Nanobody edits against mycobactin synthase protein K: predict each outcome

The target is mycobactin synthase protein K: MIGSWHGTDGGYLELYWAAKDLISHYYDADPYDLGLHAAIADLSKVNRGFGPLLLPRIVASVFANEPRCRRIMFDPDHRNTATRRLCEWAGCKFLGEHDTTNRRMALYALEAPTTAA
The starting nanobody, the first baseline, numbered sequentially along its chain: QVQLQESGGGLVMTGGSLRLSCAVSGRISSDAIIAWFRQAPGKEREFVSGMLAGLPPTYSADSVKDRFTISRDKTKNTVYLQMNSLKPEDTAVYYCAAESSEEFTFENIFDLIFYWGQGTQVTVSS

Predicted starting complex, target first:
């Protein structure tokens, strides 16, 4: 796990190495893939309605601070329609639904932009 | 310090179009949030449309999706809101807002600071 961050208003964010996580069993993981996990709070409901902009903001920061990372992974519960819509809006590639130990996840990957300045 | 100055508001007929401008003075990083909000009389300020200063994508509230488009001209350091198919319900004071954080870090993810313009009135008549 790289880190976790908590807001006083219930926001929660976790960044981790996807290749060391269970999700790496469900796709062709790269050693530098990062996973982004938000729990308890729906990002779409945070920060006065502009919460969805936090997703591309965080993604941009991850790619800038870890240049070896070529994609960021998201694994919401298959029933989490709000998060799935955000992934689709952000341009994630859908990698299917998969049954894991205690849940069915929808797996998404967001690829780093090509080297355009 | 970032300063924001809106312009382009006014009176327009239902179905008409209007383009708001937000002149930005000061430095804004490419991953900073820039957004338009609006406040109608007796209502709370609500999000309209937003973007990252130098990166895709844009995001708009469902009520204005497909009618309003946010954009930025980096050479003029100006953010625009193109408003089409205007309705009386769009009547409000429109505010430009920009995040001033020089560098986003995971330690400050929940500590966002926004600078706000003074607003520009948009009135849509029937």
């Amino acid at each position: 796990m790289i880190g976790s961050w908590h807001g006083t208003d219930g926001g929660y964010l976790e960044l981790y190495w996807a290749a060391k996580d269970l999700i790496s069993h469900y796709y062709d993981a790269d050693p530098y893939d990062l996973g982004l996990h938000a729990a308890i709070a729906d990002l779409s409901k945070v920060n006065r309605g502009f919460g969805p902009l936090l997703l591309p903001r965080i993604v941009a920061s991850v790619f800038a601070n870890e240049p070896r990372c070529r994609r960021i992974m998201f694994d919401p519960d298959h029933r989490n329609t709000a998060t799935r819509r955000l992934c689709e809006w952000a341009g994630c590639k859908f990698l299917g639904e998969h049954d894991t130990t205690n849940r069915r996840m929808a797996l998404y990957a967001l690829e780093a932009p090509t080297t355009a300045a | 310090q970032v300063q924001l100055q809106e312009s382009g508001g006014g009176l327009v007929m239902t179905g008409g179009s209007l383009r708001l401008s937000c002149a930005v003075s000061g430095r804004i990083s490419s991953d900073a949030i820039i957004a338009w909000f609006r406040q109608a009389p007796g209502k709370e300020r609500e999000f309209v449309s937003g973007m990252l200063a130098g990166l895709p994508p844009t995001y708009s509230a469902d009520s204005v999706k497909d009618r309003f488009t946010i954009s930025r001209d980096k050479t003029k350091n100006t953010v625009y809101l193109q408003m089409n198919s205007l309705k009386p319900e769009d009547t409000a004071v429109y505010y430009c807002a920009a995040e001033s954080s020089e560098e986003f870090t995971f330690e400050n993810i929940f500590d966002l600071i926004f600078y706000w313009g003074q607003g520009t009135q948009v009135t849509v008549s029937s």
Every structure and every outcome below is a prediction model's view of the interface, not a laboratory result.

Variant: Pro57Lys, Phe106Leu and Ile109Val together. In the binder's CDR2, Pro57 touches the target's Pro56 and Trp89. In CDR3, Phe106 reaches target residues Trp5, Leu13, Leu15 and Val62, while Ile109 meets Leu13 and Ile58. Does this trio help or hurt?

Result: The variant scores above the baseline and replaces it. Lys57 keeps touching the target's Trp89, and its side chain now hydrogen-bonds to that residue's backbone. Leu106 contacts Trp5, Ile58 and Ser61; Val109 keeps only Ile58. Lysine's polar side chain can form a bond that proline's cannot, which may help, but the three edits are not separated.

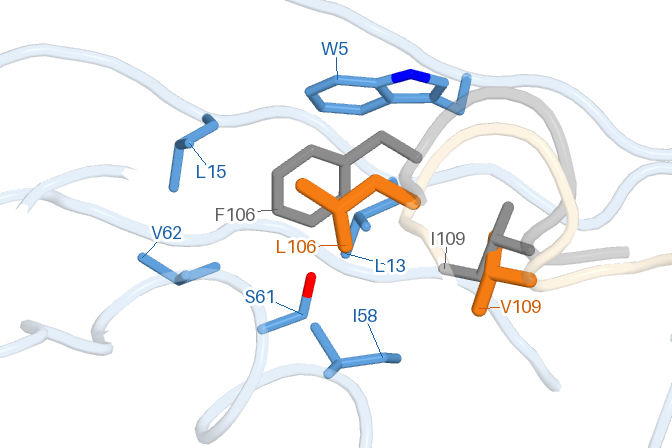
Close-up of Phe106Leu and Ile109Val, with old side chains gray, new ones orange and the target's Trp5, Leu13, Leu15, Ile58, Ser61 and Val62 blue. Each close-up shows one of several predicted models, with close polar atoms joined by dashes; the text counts only contacts that most of the models share.

Variant: Ile33Pro, Leu106Phe and Phe114Ala. Ile33, in the binder's CDR1, contacts the target's Leu53, Leu54 and Arg57. Leu106 touches Trp5, Ile58 and Ser61, and Phe114, late in CDR3, lies against Phe50. What happens when all three change?

Result: This combination is predicted to impair binding, so the baseline stays. Phe106 gains the target's Leu13 and Val62, but Pro33 keeps only Leu53 and Ala114 touches nothing lasting. The binder's Asp31 also loses its backbone hydrogen bond and its salt bridge to the target's Arg57. Alanine is much smaller than phenylalanine, so poorer cover of the target's Phe50 is a likely contributor.

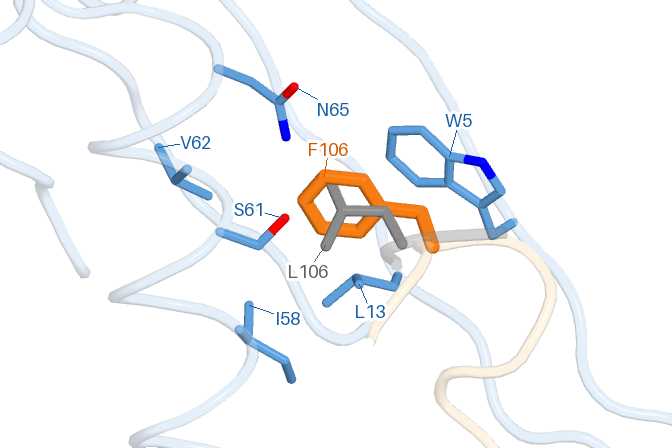
Close-up of Leu106Phe with the target's Trp5, Leu13, Ile58, Ser61, Val62 and Asn65.

Variant: Leu106Phe and Glu107Asp. Leu106 is as before, against the target's Trp5, Ile58 and Ser61. Its CDR3 neighbor Glu107 has only a marginal contact with Trp5. Does this pair move the score?

Result: Hardly; the pair is tolerated, scoring level with the baseline, which is kept. Phe106 adds the target's Leu13, Leu15 and Val62, and Asp107 forms a hydrogen bond with Trp5. Against that, the binder's Asp31 loses its salt bridge to the target's Arg57, and Ile33 no longer touches that arginine. These gains and losses may offset each other.

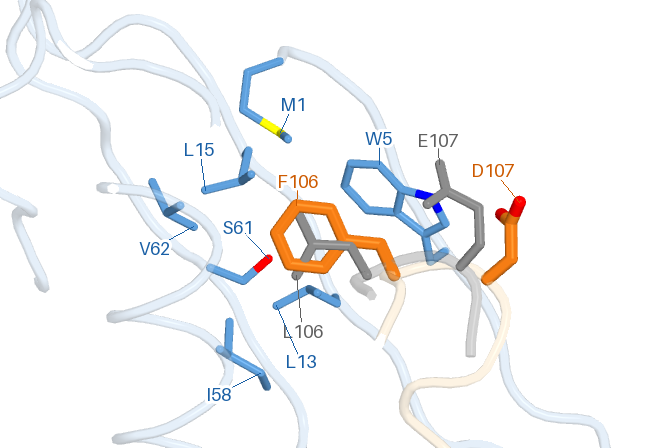
Close-up of Leu106Phe and Glu107Asp with the target's Met1, Trp5, Leu13, Leu15, Ile58, Ser61 and Val62.

Variant: Glu99Tyr, Phe104Leu and Val109Leu, all in CDR3. Glu99 forms a salt bridge with the target's Arg57. Phe104 contacts Arg57, Ile58 and Ser61, and Val109 touches Ile58. Is the trio favored?

Result: It is disfavored by the calculation, and the baseline is unchanged. Tyr99 makes no lasting contact, Leu104 keeps only the target's Arg57, and Leu109 still meets Ile58. The binder's Ile33 and Leu52 also come away from Arg57. Losing a charge pair and several hydrophobic contacts around one arginine is a plausible combined cause.

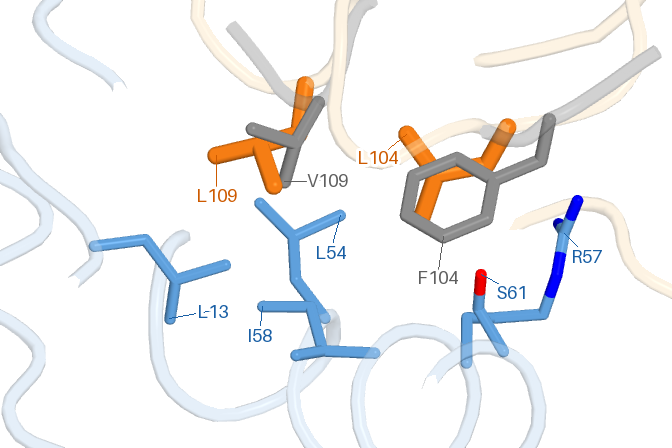
Close-up of Val109Leu and Phe104Leu with the target's Leu13, Leu54, Arg57, Ile58 and Ser61.

Variant: Thr58Tyr, Tyr59Val and Val109Tyr. In CDR2, the backbone of Thr58 hydrogen-bonds to the target's Trp89, and Tyr59 touches Pro52, Leu53 and Trp89. Val109 contacts Ile58. Would moving the aromatic rings around pay off?

Result: No: the modelled interaction gets weaker, and the baseline stands. Tyr58 loses the backbone bond, and Val59 retains only the target's Pro52. Tyr109 does gain Leu13 and Leu54, but the binder's Asp31 loses both its links to Arg57. Valine is smaller than tyrosine and has no ring, which probably explains the reduced reach at position 59.

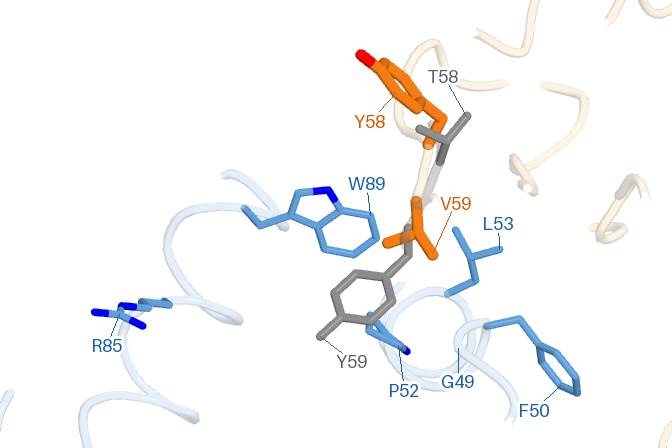
Close-up of Tyr59Val and Thr58Tyr with the target's Gly49, Phe50, Pro52, Leu53, Arg85 and Trp89.

Variant: Glu99Ile, Leu106Met and Phe110Leu. Glu99 holds its salt bridge to the target's Arg57, and Leu106 touches Trp5, Ile58 and Ser61. Phe110, further along CDR3, covers Trp5, His6, Gly7, Gly11, Tyr12 and Leu43. Can these positions accept other hydrophobic side chains?

Result: Together they are tolerated, with no clear change in score, and the baseline is kept. Ile99 turns to the target's Phe50; Met106 contacts Trp5, Ser61, Val62 and Asn65; Leu110 covers Gly7, Gly11, Tyr12, Leu13 and Ile58. Uncharged isoleucine cannot form the salt bridge, but Val109 gains a backbone hydrogen bond to Arg57, which may compensate.

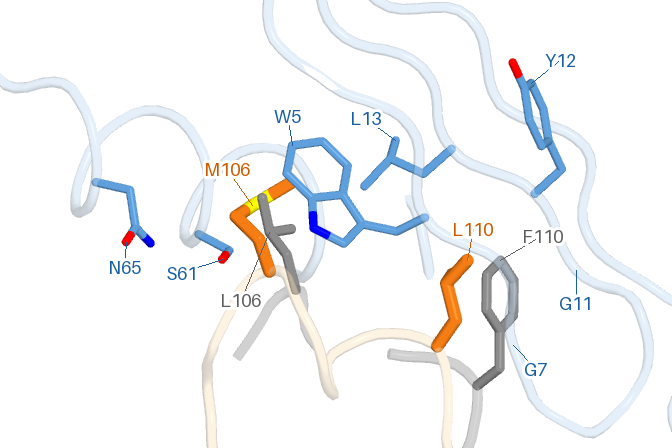
Close-up of Phe110Leu and Leu106Met with the target's Trp5, Gly7, Gly11, Tyr12, Leu13, Ser61 and Asn65.

Variant: Lys57Pro, Ser101Ala and Leu112Val. Lys57 touches the target's Trp89 and hydrogen-bonds to its backbone. The CDR3 residues Ser101 and Leu112 have only slight contacts, Ser101 with Arg57 and Leu112 with Leu54 and Arg57. What does the swap do?

Result: The score stays about where it was, and so does the baseline. Pro57 contacts the target's Pro56 and Trp89 without the hydrogen bond, Ala101 touches nothing lasting, and Val112 now meets Phe50. The binder's Asp31 loses both links to Arg57, while Val109 gains contact there. Lysine's bond is therefore not clearly essential, though the other two edits could be masking a cost.

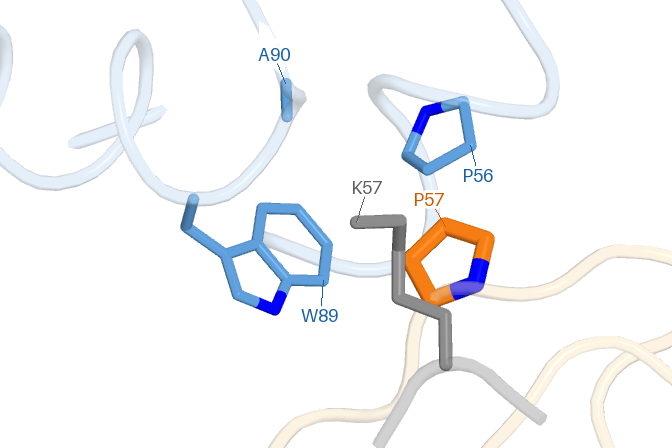
Close-up of Lys57Pro with the target's Pro56, Trp89 and Ala90.

Variant: Phe104Leu, Leu112Ser and Phe114Thr. Phe104 contacts the target's Arg57, Ile58 and Ser61; Leu112 has its slight contacts with Leu54 and Arg57; Phe114 lies against Phe50. How does CDR3 fare with less hydrophobic bulk?

Result: The variant scores below the baseline, which remains in place. Leu104 keeps only the target's Ser61, Ser112 has a faint contact with Arg57, and Thr114 still touches Phe50. The whole binder also settles differently, and its Phe47 leaves Phe50. Smaller or more polar side chains probably suit this largely hydrophobic patch less well.

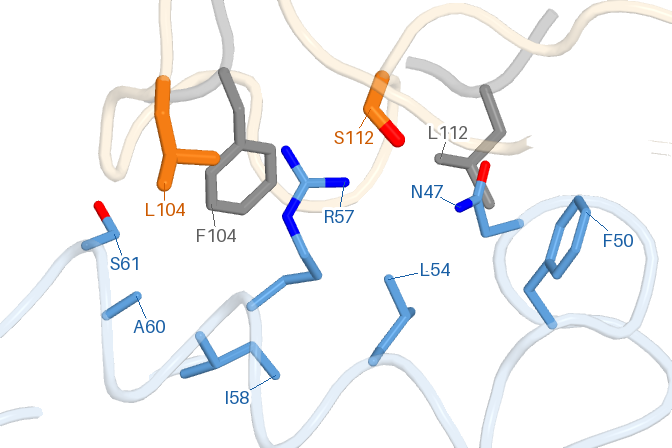
Close-up of Phe104Leu and Leu112Ser with the target's Asn47, Phe50, Leu54, Arg57, Ile58, Ala60 and Ser61.

Variant: Asp31Asn, Glu107Asp and Leu112Val. Asp31, in CDR1, has both a backbone hydrogen bond and a salt bridge to the target's Arg57. Glu107 grazes Trp5, and Leu112 grazes Leu54 and Arg57. Is giving up a charge at position 31 affordable here?

Result: In this company, yes: the trio is predicted to be advantageous and becomes the baseline. Asn31 keeps the backbone bond but, being neutral, not the salt bridge. Asp107 hydrogen-bonds with the target's Trp5, Val112 touches Phe50, and Val109 gains a backbone hydrogen bond to Arg57. These new contacts may outweigh the lost charge pair, but no single edit can be credited.

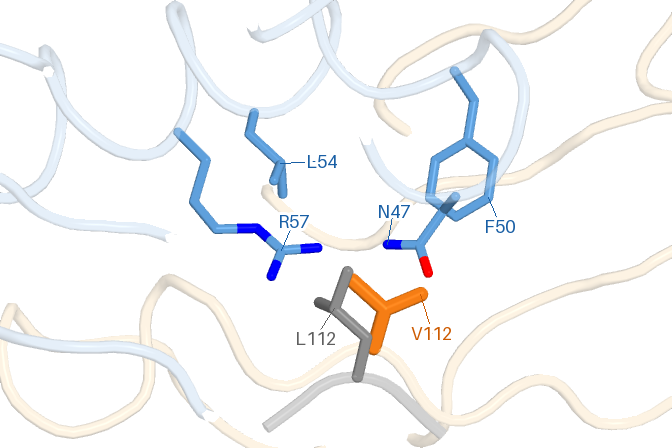
Close-up of Leu112Val with the target's Asn47, Phe50, Leu54 and Arg57.

Variant: Tyr59Leu, Val109Phe and Phe114Trp. Tyr59 contacts the target's Pro52, Leu53 and Trp89. Val109 touches Arg57 and Ile58 and has a backbone hydrogen bond to Arg57. Phe114 meets Phe50. Does changing the hydrophobic side chains' size and shape help?

Result: The calculation strongly disfavors it, a large drop, and the baseline is retained. Leu59 gains the target's Phe50 but loses Trp89. Phe109 reaches Leu13 but gives up both interactions with Arg57, while Trp114 still touches Phe50. Phenylalanine is much bulkier than valine, so crowding at position 109 is one likely cause.

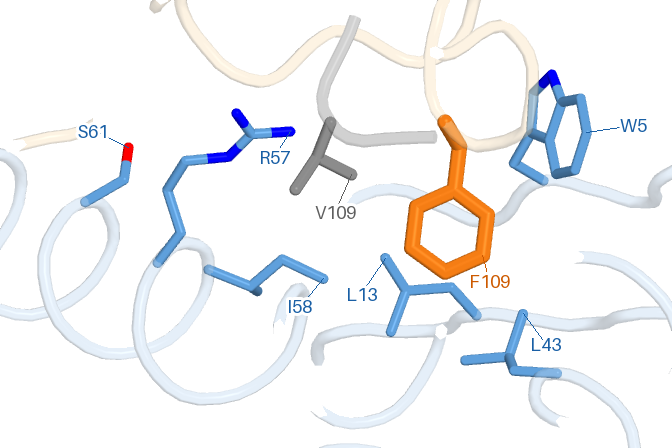
Close-up of Val109Phe with the target's Trp5, Leu13, Leu43, Arg57, Ile58 and Ser61.

Variant: Lys57Met, Glu99Asp and Phe104Ile. Lys57 touches the target's Trp89 and Ala90 and hydrogen-bonds to the backbone of Trp89. Glu99 is salt-bridged to Arg57, which Phe104 also contacts. Better, worse or neither?

Result: Neither; the changes are tolerated and the baseline carries on. Met57 loses the hydrogen bond but touches the target's Pro56 as well as Trp89 and Ala90. Asp99, still negatively charged, keeps the salt bridge, and Ile104 stays on Arg57. Methionine's hydrophobic contact may stand in for lysine's polar one.

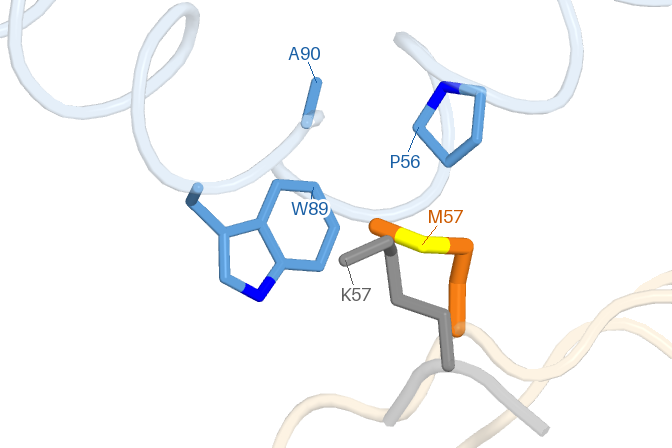
Close-up of Lys57Met with the target's Pro56, Trp89 and Ala90.

Variant: Met51Leu, Leu106Val and Phe110Leu. Met51, in CDR2, only grazes the target's Leu53. Leu106 now contacts Trp5, Ser61, Val62 and Asn65, and Phe110 covers Gly7, Gly11, Tyr12, Leu13 and Ile58. What do these trims do?

Result: They are predicted to be damaging, and the baseline holds. Leu51 changes little. Val106 touches the target's Met1 and Trp5 and gains a backbone hydrogen bond to Ser61, but leaves Val62 and Asn65. Leu110 keeps just Gly7 and Tyr12. New hydrogen bonds from the binder's Asp111 to Thr8 do not rescue the score; the smaller side chains probably cover too little hydrophobic surface.

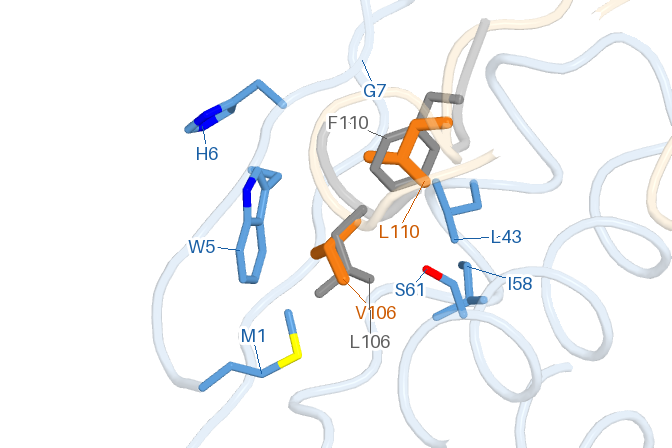
Close-up of Phe110Leu and Leu106Val with the target's Met1, Trp5, His6, Gly7, Leu43, Ile58 and Ser61.

Variant: Leu55Asn and Ser101Ala. Leu55, in CDR2, has a slight contact with the target's Pro56, and Ser101 has no lasting contact. Can edits at such quiet positions matter?

Result: They are favored by the calculation, and this variant becomes the baseline. Asn55 still only grazes the target's Pro56, and Ala101 touches nothing lasting. The one gain is the binder's Leu52 reaching Arg57. The direct contacts do not really explain the improvement, nor which edit matters.

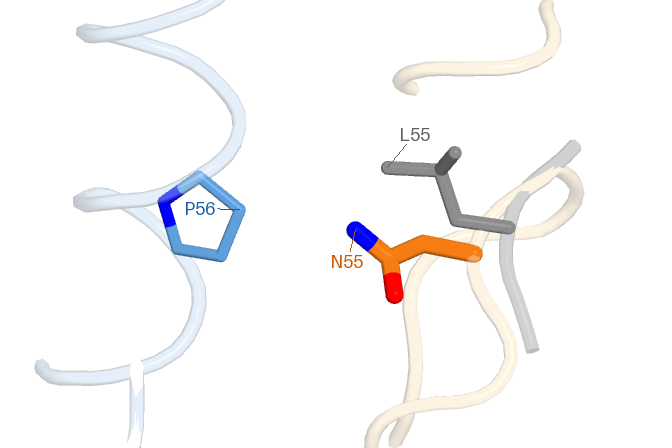
Close-up of Leu55Asn with the target's Pro56.

Variant: Glu99Asp, Leu106Ser and Val112Ala. Glu99 is salt-bridged to the target's Arg57; Leu106 contacts Trp5, Ser61, Val62 and Asn65; Val112 touches Phe50. How much does this shortening cost?

Result: A great deal: the modelled interaction gets far weaker, and the baseline is kept. Asp99 retains the salt bridge and Ala112 still meets the target's Phe50, but Ser106 holds only Trp5. The binder's Asn31 and Asp107 also lose their hydrogen bonds to Arg57 and Trp5. Serine is small and polar, so lost hydrophobic contact at position 106 is a likely contributor.

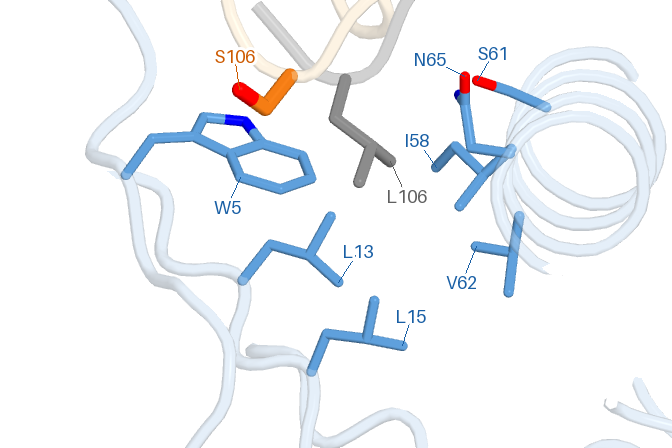
Close-up of Leu106Ser with the target's Trp5, Leu13, Leu15, Ile58, Ser61, Val62 and Asn65.

Variant: Asn55Ser, Glu99Asp and Phe104Leu. Asn55 grazes the target's Pro56, Glu99 pairs with Arg57, and Phe104 also contacts Arg57. Does this set improve on the baseline?

Result: It scores below, so the baseline is not replaced. Ser55 loses its slight contact, Asp99 keeps the salt bridge, and Leu104 touches the target's Arg57 and Ser61. The backbones of the binder's Asn31 and Asp111 lose hydrogen bonds to Arg57, while that of Asn108 gains one. With gains and losses both present, the contacts give no clear reason.

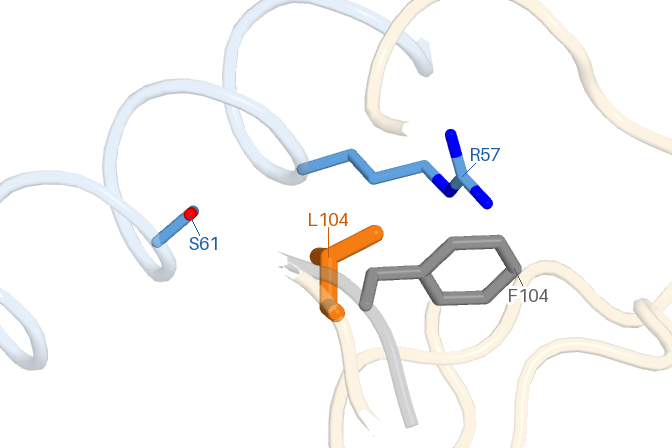
Close-up of Phe104Leu with the target's Arg57 and Ser61.

The overall best is therefore the baseline set by Leu55Asn and Ser101Ala. It differs from the start by Asp31Asn, Leu55Asn, Pro57Lys, Ser101Ala, Phe106Leu, Glu107Asp, Ile109Val and Leu112Val, and is predicted to bind far better: QVQLQESGGGLVMTGGSLRLSCAVSGRISSNAIIAWFRQAPGKEREFVSGMLAGNPKTYSADSVKDRFTISRDKTKNTVYLQMNSLKPEDTAVYYCAAESAEEFTLDNVFDVIFYWGQGTQVTVSS

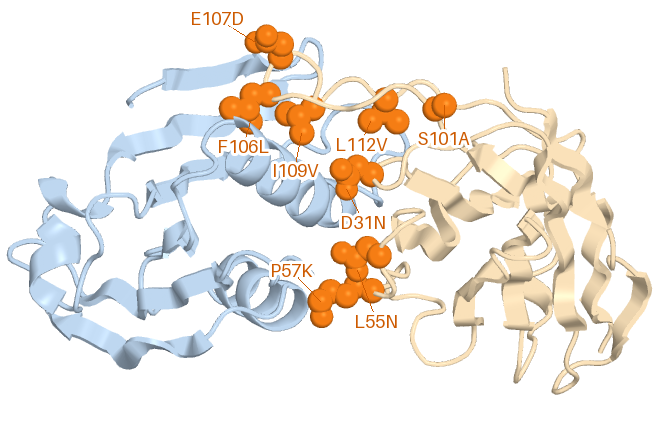
The whole final complex, target pale blue and binder pale orange, with the side chains that differ from the start as orange spheres.

What does this target want from a binder? The predictions favor a largely hydrophobic CDR3 surface. Position 106 suits a mid-sized hydrophobic residue such as leucine against the target's Trp5, Ser61, Val62 and Asn65; methionine and phenylalanine appear in variants that score level, while valine and serine appear only in losing ones. Position 109 seems to want compact valine beside Arg57 and Ile58, since leucine, tyrosine and phenylalanine all occur in losing sets. Phenylalanine is the safer choice at 110 and 114, and valine at 112, near Phe50.

The target's Arg57 is a hub. An acidic residue at 99 can pair with it, although isoleucine there was tolerated in one combination, and backbone hydrogen bonds from the binder add to the hold. Phe104 also touches it; leucine there appears only in losing variants, yet isoleucine was tolerated in one. At 107, aspartate can hydrogen-bond with Trp5.

In CDR2, Tyr59 is worth keeping for its contacts with Pro52, Leu53 and Trp89, as is Thr58 for its backbone bond to Trp89. Position 57 is flexible: lysine, proline and methionine all find contacts there. The predictions advise against small or polar replacements at the hydrophobic CDR3 positions, and against extra bulk at 109. Most edits were tested in groups, so these are leanings to test one at a time, not settled rules.